Biochemist: The target is bacterial alanine--tRNA ligase.

Target sequence: MLEGVEAKALRSMVDDFKNQLGSAIIVLGLAEENKVSLIVGVTKDLVSKIRAGDLVKFVAQQVGGKGGGRPDMALAGGTQPQNLESAIVSVKDWLQENL

Starting nanobody, numbered sequentially along its chain: EVQLLESGGGEVQPGGSLRLSCAASGFTFSDSVLSWYRQAPGKQREWVSIIGFGGSAYYAESVKGRFTISRDNAKNTLYLQMSSLRAEDTAVYYCARLALYSESDGYYGPGYWGQGTLVTVKP

The predicted pose of the binder on its target:
Amino acid sequence: MLEGVEAKALRSMVDDFKNQLGSAIIVLGLAEENKVSLIVGVTKDLVSKIRAGDLVKFVAQQVGGKGGGRPDMALAGGTQPQNLESAIVSVKDWLQENL
Amino acid sequence: EVQLLESGGGEVQPGGSLRLSCAASGFTFSDSVLSWYRQAPGKQREWVSIIGFGGSAYYAESVKGRFTISRDNAKNTLYLQMSSLRAEDTAVYYCARLALYSESDGYYGPGYWGQGTLVTVKP
Repeated sequence: MLEGVEAKALRSMVDDFKNQLGSAIIVLGLAEENKVSLIVGVTKDLVSKIRAGDLVKFVAQQVGGKGGGRPDMALAGGTQPQNLESAIVSVKDWLQENL
Repeated sequence: EVQLLESGGGEVQPGGSLRLSCAASGFTFSDSVLSWYRQAPGKQREWVSIIGFGGSAYYAESVKGRFTISRDNAKNTLYLQMSSLRAEDTAVYYCARLALYSESDGYYGPGYWGQGTLVTVKP
């Protein structure tokens, strides 16, 4: 899905966002014609409650994909970009059940 | 309605410079993650650069040192300053907003692509 250089840049950007926000859970997504790219970041104070890999899998399954990563950062791809909006909207409800 | 409108493309000689703009409306610009992509004829769309809320910027290796991404939150405008242009930089350039959820702000909005602006670097 993502090139190694692009993925490295996205990870660095999410780390910067975590530092800027202090305490946050972040989901970023990009839909192209036939693919979806996702990245999830979770600050260290929240990883005991929410693992980035668990959240990215929840979002990715809705867009026909899979992914994973570390507790604080995870990436995924998908094949159903038309479902990305609803998948990201669903994150709020998922977090309410898992926090 | 979300809009992203690219401008500033055109023809340029090798070694020349162009500044691309992306005028944004219909969303809270200052809370967005914004990116430039490009697509040359017959090739896949490739990532060029990305800029976050706080202005941290990242670049593809092929453009690092030659291109600068920036944002002006007061004007709701994303920029790409391109210098030392080469023939391989010829492409349609797209600005994009990434889809974002932040637990403090909730759902921010879906991702969105502009319609593109053509940059041609003469052989």

Structural biologist: The structures and every rise or fall in binding are computed predictions, unconfirmed by measurement.

Biochemist: What does the first step, p.Leu98Gly in the binder's CDR3, do?

Structural biologist: Leu98 rests against target Leu28 and Leu30. Computed binding goes down, so the starting design remains the running best. Glycine makes no lasting contact, probably leaving those leucines less covered.

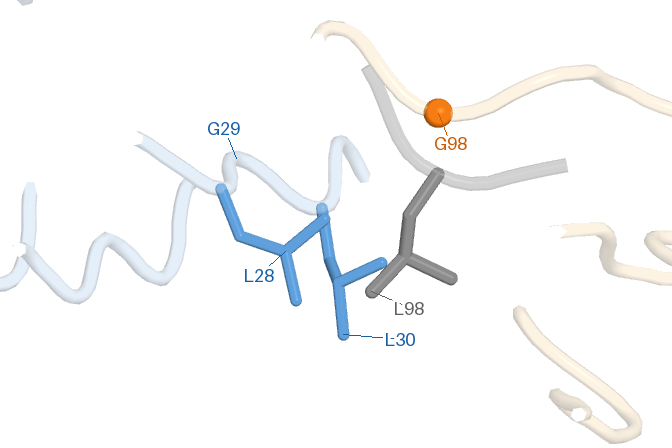
Binder p.Leu98Gly, with the old residue gray, the new one orange, and target Leu28, Gly29 and Leu30 blue. Dashes in these pictures mark polar contacts in a single prediction; some don't hold up in repeat predictions, and the text doesn't count them.

Biochemist: And p.Glu103Tyr, further along CDR3?

Structural biologist: Glu103 touches target Ile25 and shares a backbone hydrogen bond with it. Predicted affinity rises, making this the running best. Tyrosine keeps both interactions and reaches target Leu95 and Leu99, a nonpolar patch that likely suits a ring better than a charge.

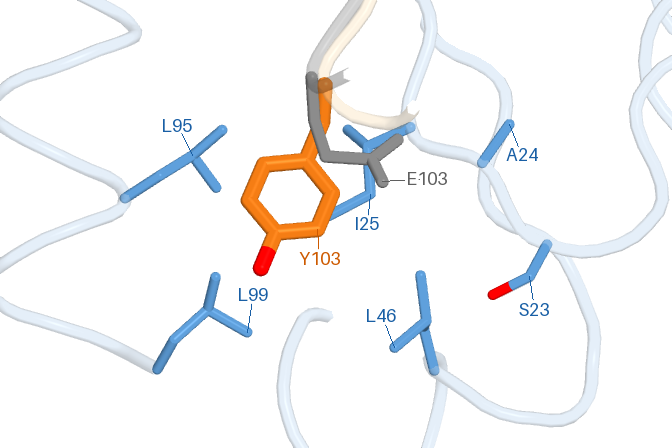
Binder p.Glu103Tyr beside target Ile25, Leu95 and Leu99.

Biochemist: What about p.Val33Glu in CDR1?

Structural biologist: Val33 sits against target Met13, Phe17 and Leu28. The mutation is predicted to be very damaging and is dropped. No reliable binding arrangement emerges, so I can only infer that this greasy surface resists burying a charge.

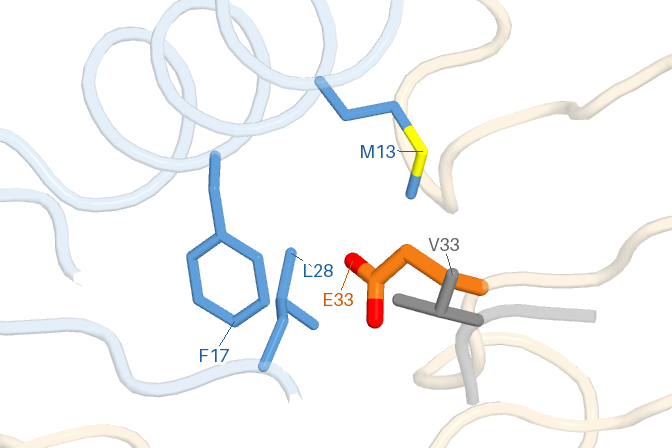
Binder p.Val33Glu with target Met13, Phe17 and Leu28.

Biochemist: How does p.Tyr101Ala in CDR3 fare?

Structural biologist: Tyr101 pairs its backbone with target Val27 and leans on the helix residues Val91, Lys92 and Leu95. Predicted affinity falls, so tyrosine stays. Alanine keeps the backbone bond and touches Val27 and Val91, but seems too short to cover the rest.

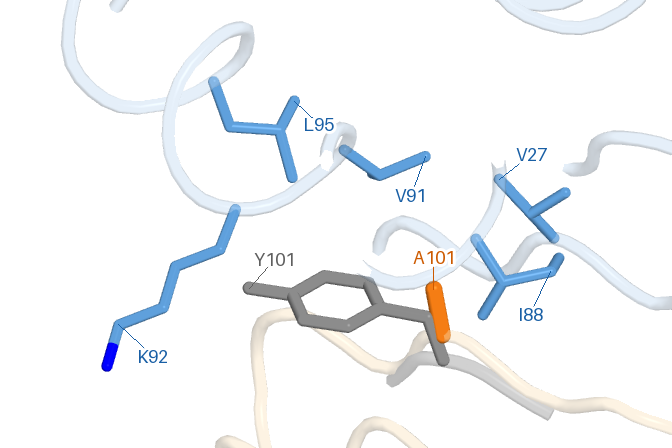
Binder p.Tyr101Ala near target Val27, Val91, Lys92 and Leu95.

Biochemist: The next step combines p.Tyr58Lys in CDR2 with p.Tyr108Phe in CDR3. What happens?

Structural biologist: Tyr58 contacts target Ala9, Ser12 and Met13, hydrogen-bonding to Asp16 and the Ser12 backbone. Tyr108 contacts target Ile88 and Val89 and hydrogen-bonds to Glu85. The pair is predicted to strengthen binding, and both join the running best. Lys58 keeps those neighbors, bonds to Ser12 and forms a salt bridge with Asp16, while Phe108 retains its packing without the hydrogen bond. The charge pairing may help, though this step alone cannot assign credit.

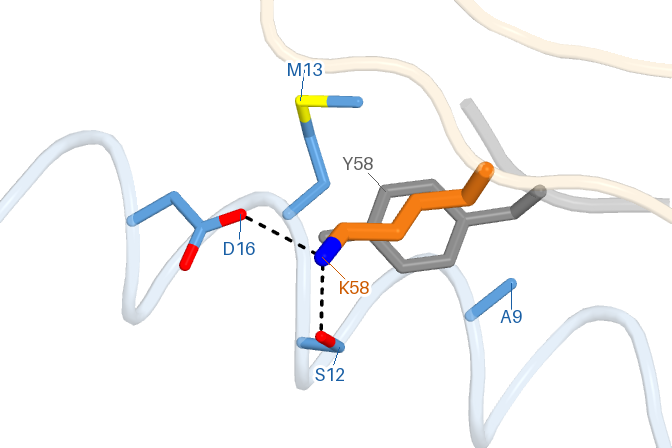
Binder p.Tyr58Lys with target Ala9, Ser12, Met13 and Asp16.

Biochemist: What if p.Lys58Tyr restores that tyrosine, leaving Phe108 in place?

Structural biologist: Lys58 lies along that target helix, bonded to Ser12 and Asp16. Computed binding goes down sharply, so lysine stays. Tyrosine still touches target Ala9, Ser12 and Met13 but makes neither polar link here, suggesting that lysine drives the preceding gain.

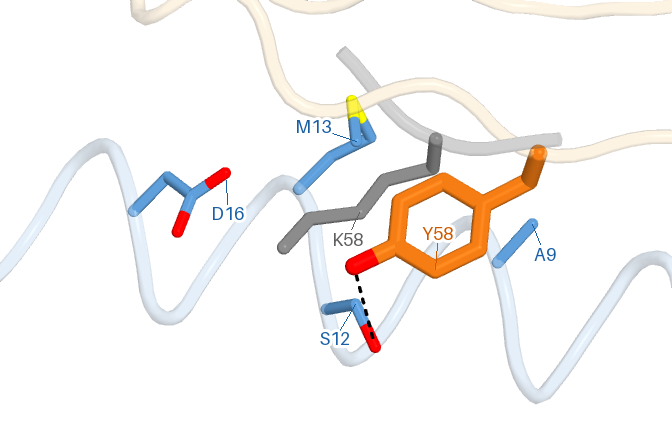
Binder p.Lys58Tyr with target Ala9, Ser12, Met13 and Asp16.

Biochemist: How about p.Leu98Asp together with p.Tyr103Phe?

Structural biologist: Leu98 covers target Leu28 and Leu30, while Tyr103 meets target Ile25, Leu95 and Leu99. The pair is strongly disfavored by the calculation, and neither is kept. Asp98 loses Leu28, Phe103 loses Leu95, and binder Tyr37 and Trp113 come away from Leu30. A charge among leucines is a plausible culprit, but neither mutation is tested alone.

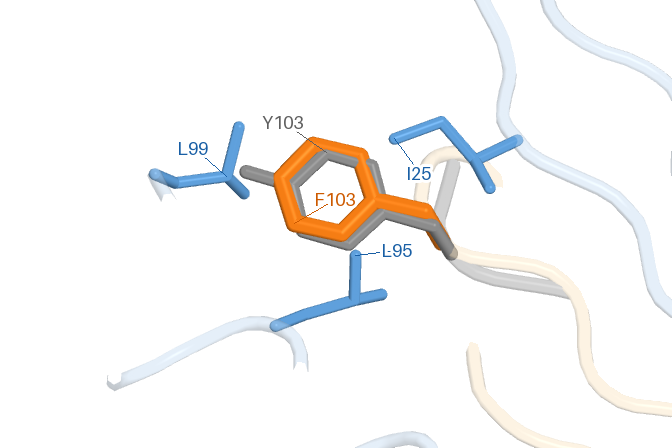
Binder p.Tyr103Phe beside target Ile25, Leu95 and Leu99.

Biochemist: And p.Leu98Phe on its own?

Structural biologist: This replaces the same leucine over target Leu28 and Leu30. It is predicted to be tolerated, with no clear gain, so Leu98 stays. The ring keeps both contacts and adds target Leu10 and Gly29. Apparently nonpolar cover matters here, and leucine supplies enough.

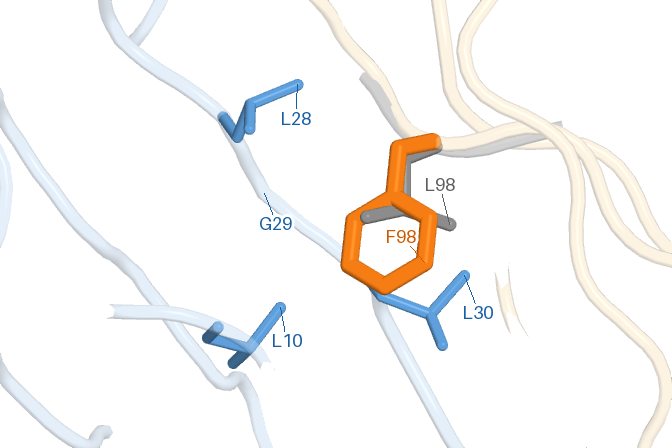
Binder p.Leu98Phe with target Leu10, Leu28, Gly29 and Leu30.

Biochemist: What does p.Ser102Thr do in CDR3?

Structural biologist: Ser102 only grazes target Leu21, Ile25 and Ile26. The mutation is predicted to weaken binding and is set aside. Threonine settles against Ile26, so the contacts do not explain the loss.

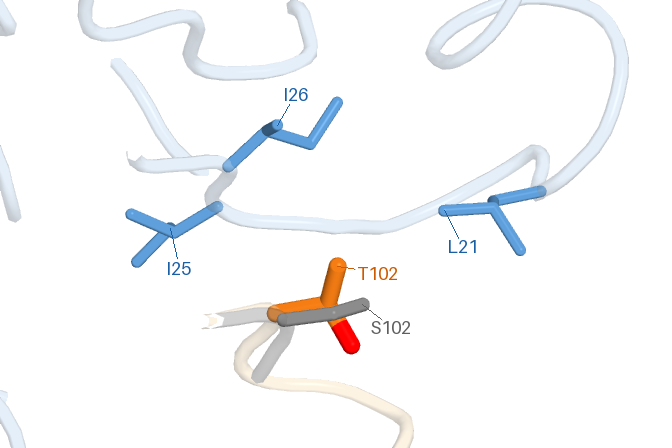
Binder p.Ser102Thr near target Leu21, Ile25 and Ile26.

Biochemist: And p.Pro110Leu, in the same loop?

Structural biologist: Pro110 rests on target Glu85. Predicted affinity falls, so proline stays. Leucine touches the same residue, leaving the cause unclear, although proline's rigidity may help shape the loop.

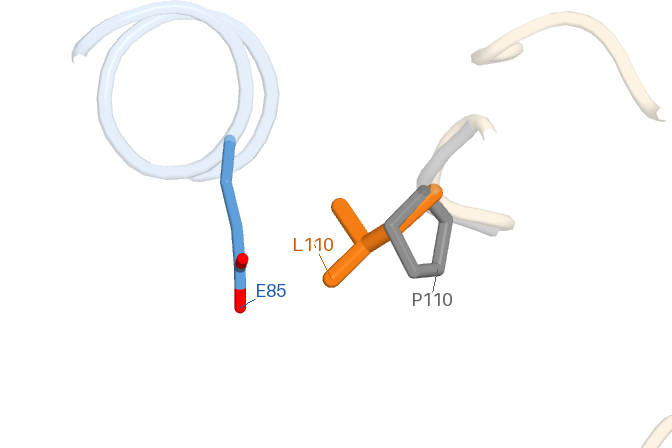
Binder p.Pro110Leu beside target Glu85.

Biochemist: Back in CDR2, what comes of p.Gly52Phe?

Structural biologist: Gly52 lightly brushes target Met13 and Phe17. Computed binding goes down steeply, and glycine is retained. Phenylalanine reaches target Ala9 and Met13, but the nanobody shifts, and its Val33, Trp47 and Ile50 lose contact with Phe17, Ala9 and Met13, respectively. There is probably no room for a ring.

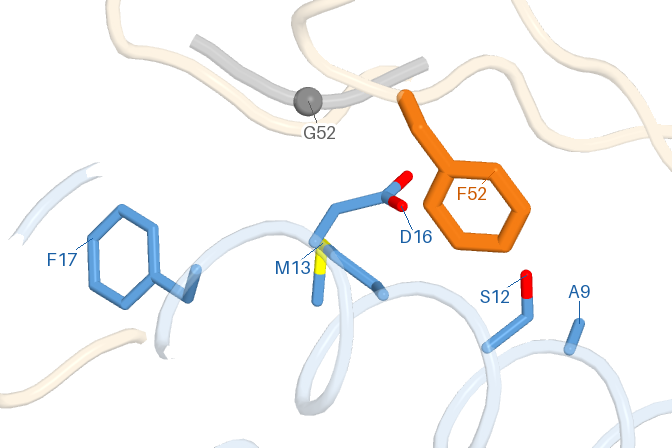
Binder p.Gly52Phe with target Ala9, Met13 and Phe17.

Biochemist: What about p.Ser56Arg nearby?

Structural biologist: Ser56 touches target Asp16 and hydrogen-bonds to it. Predicted affinity is about level, leaving the running best unchanged. Arginine forms a salt bridge with Asp16, perhaps adding little because binder Lys58 already pairs with that charge.

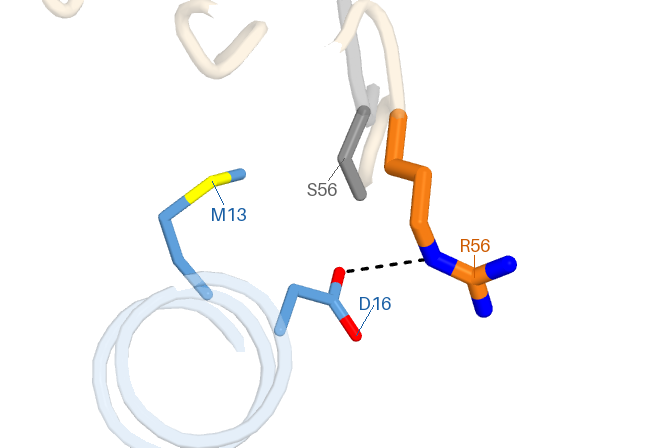
Binder p.Ser56Arg near target Met13 and Asp16.

Biochemist: How do p.Ser104Lys and p.Phe108Tyr fare together in CDR3?

Structural biologist: Ser104 contacts target Ala24, and Phe108 covers target Ile88 and Val89. The combination is predicted to be damaging and is discarded. Neither new residue holds a stable contact, and binder Tyr107 takes over Ile88 and Val89. The loop seems to rearrange, though either mutation could be responsible.

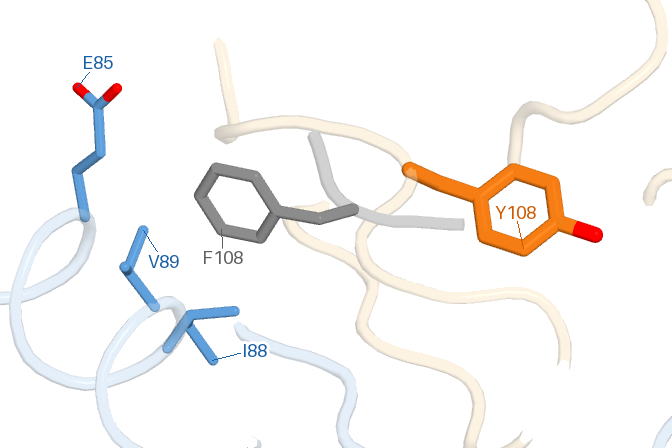
Binder p.Phe108Tyr with target Glu85, Ile88 and Val89.

Biochemist: And p.Ile50Phe with p.Gly54Leu in CDR2?

Structural biologist: Ile50 touches target Met13, while Gly54 skims target Gln20. Computed binding is essentially unchanged, so neither is adopted. Phe50 adds target Glu6, Ala9 and Leu10, and Leu54 lies against Gln20, but binder Phe53 loses target Leu21. The gains and losses may cancel.

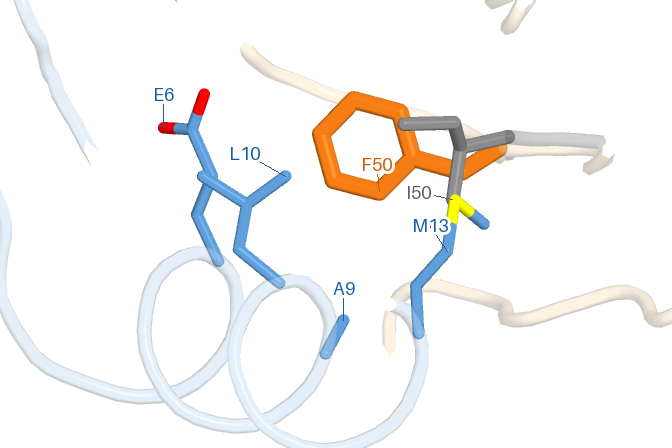
Binder p.Ile50Phe beside target Glu6, Ala9, Leu10 and Met13.

Biochemist: What happens with p.Tyr101Asp?

Structural biologist: Tyr101 still spans target Val91, Lys92 and Leu95, with its backbone bonded to Val27. Predicted affinity falls a long way, so tyrosine remains. Aspartate keeps only the backbone bond, and binder Tyr107 replaces Phe108 on target Ile88 and Val89. As with alanine, losing the ring likely hurts, and a charge on this largely nonpolar surface may compound it.

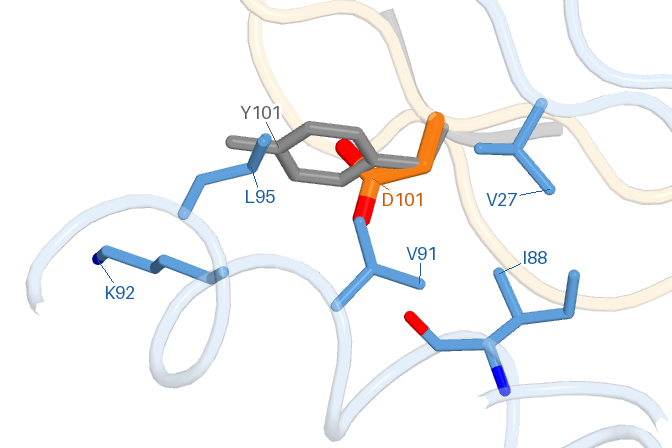
Binder p.Tyr101Asp near target Val27, Val91, Lys92 and Leu95.

Biochemist: What does p.Ala99Phe do in CDR3?

Structural biologist: Ala99 touches target Gly29 and Leu84 and pairs its backbone with Gly29. The mutation is predicted to be advantageous and enters the running best. Phenylalanine preserves those interactions and extends to target Glu85 and Ile88, probably filling space between strand and helix. Binder Phe108 also picks up Glu85 as Pro110 releases it.

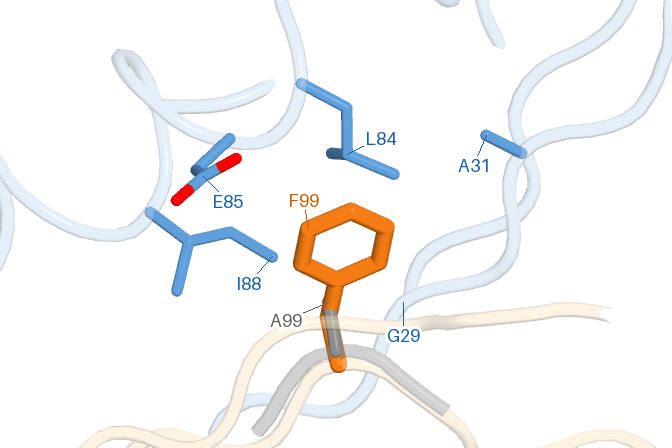
Binder p.Ala99Phe with target Gly29, Leu84, Glu85 and Ile88.

Biochemist: Which design comes out best overall?

Structural biologist: The one carrying p.Tyr58Lys, p.Ala99Phe, p.Glu103Tyr and p.Tyr108Phe. Its computed binding is far above the starting design's, and its interface is confidently predicted.

Final sequence: EVQLLESGGGEVQPGGSLRLSCAASGFTFSDSVLSWYRQAPGKQREWVSIIGFGGSAKYAESVKGRFTISRDNAKNTLYLQMSSLRAEDTAVYYCARLFLYSYSDGYFGPGYWGQGTLVTVKP

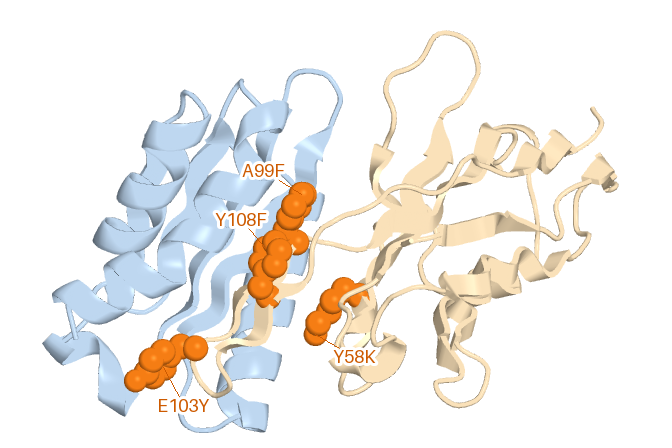
The whole final complex, with the target pale blue, the binder pale orange and side chains that differ from the start as orange spheres.

Biochemist: So what does this target want from a binder?

Structural biologist: The predictions favor a CDR3 whose backbone at 99, 101 and 103 pairs with target Gly29, Val27 and Ile25, with aromatic side chains at those binder positions reaching toward the neighboring helix. They also favor leucine or phenylalanine at binder position 98, nonpolar valine at 33, and lysine at 58 facing target Asp16. Binder Phe108 and framework residues Tyr37, Trp47 and Trp113 contribute contacts, though their individual worth is unresolved.

The calculation disfavors acidic residues on the hydrophobic patches, trimming binder positions 98 or 101, and bulk at Gly52, and it prefers Ser102 and Pro110 to the replacements tried. Extra contacts alone do not guarantee higher predicted affinity.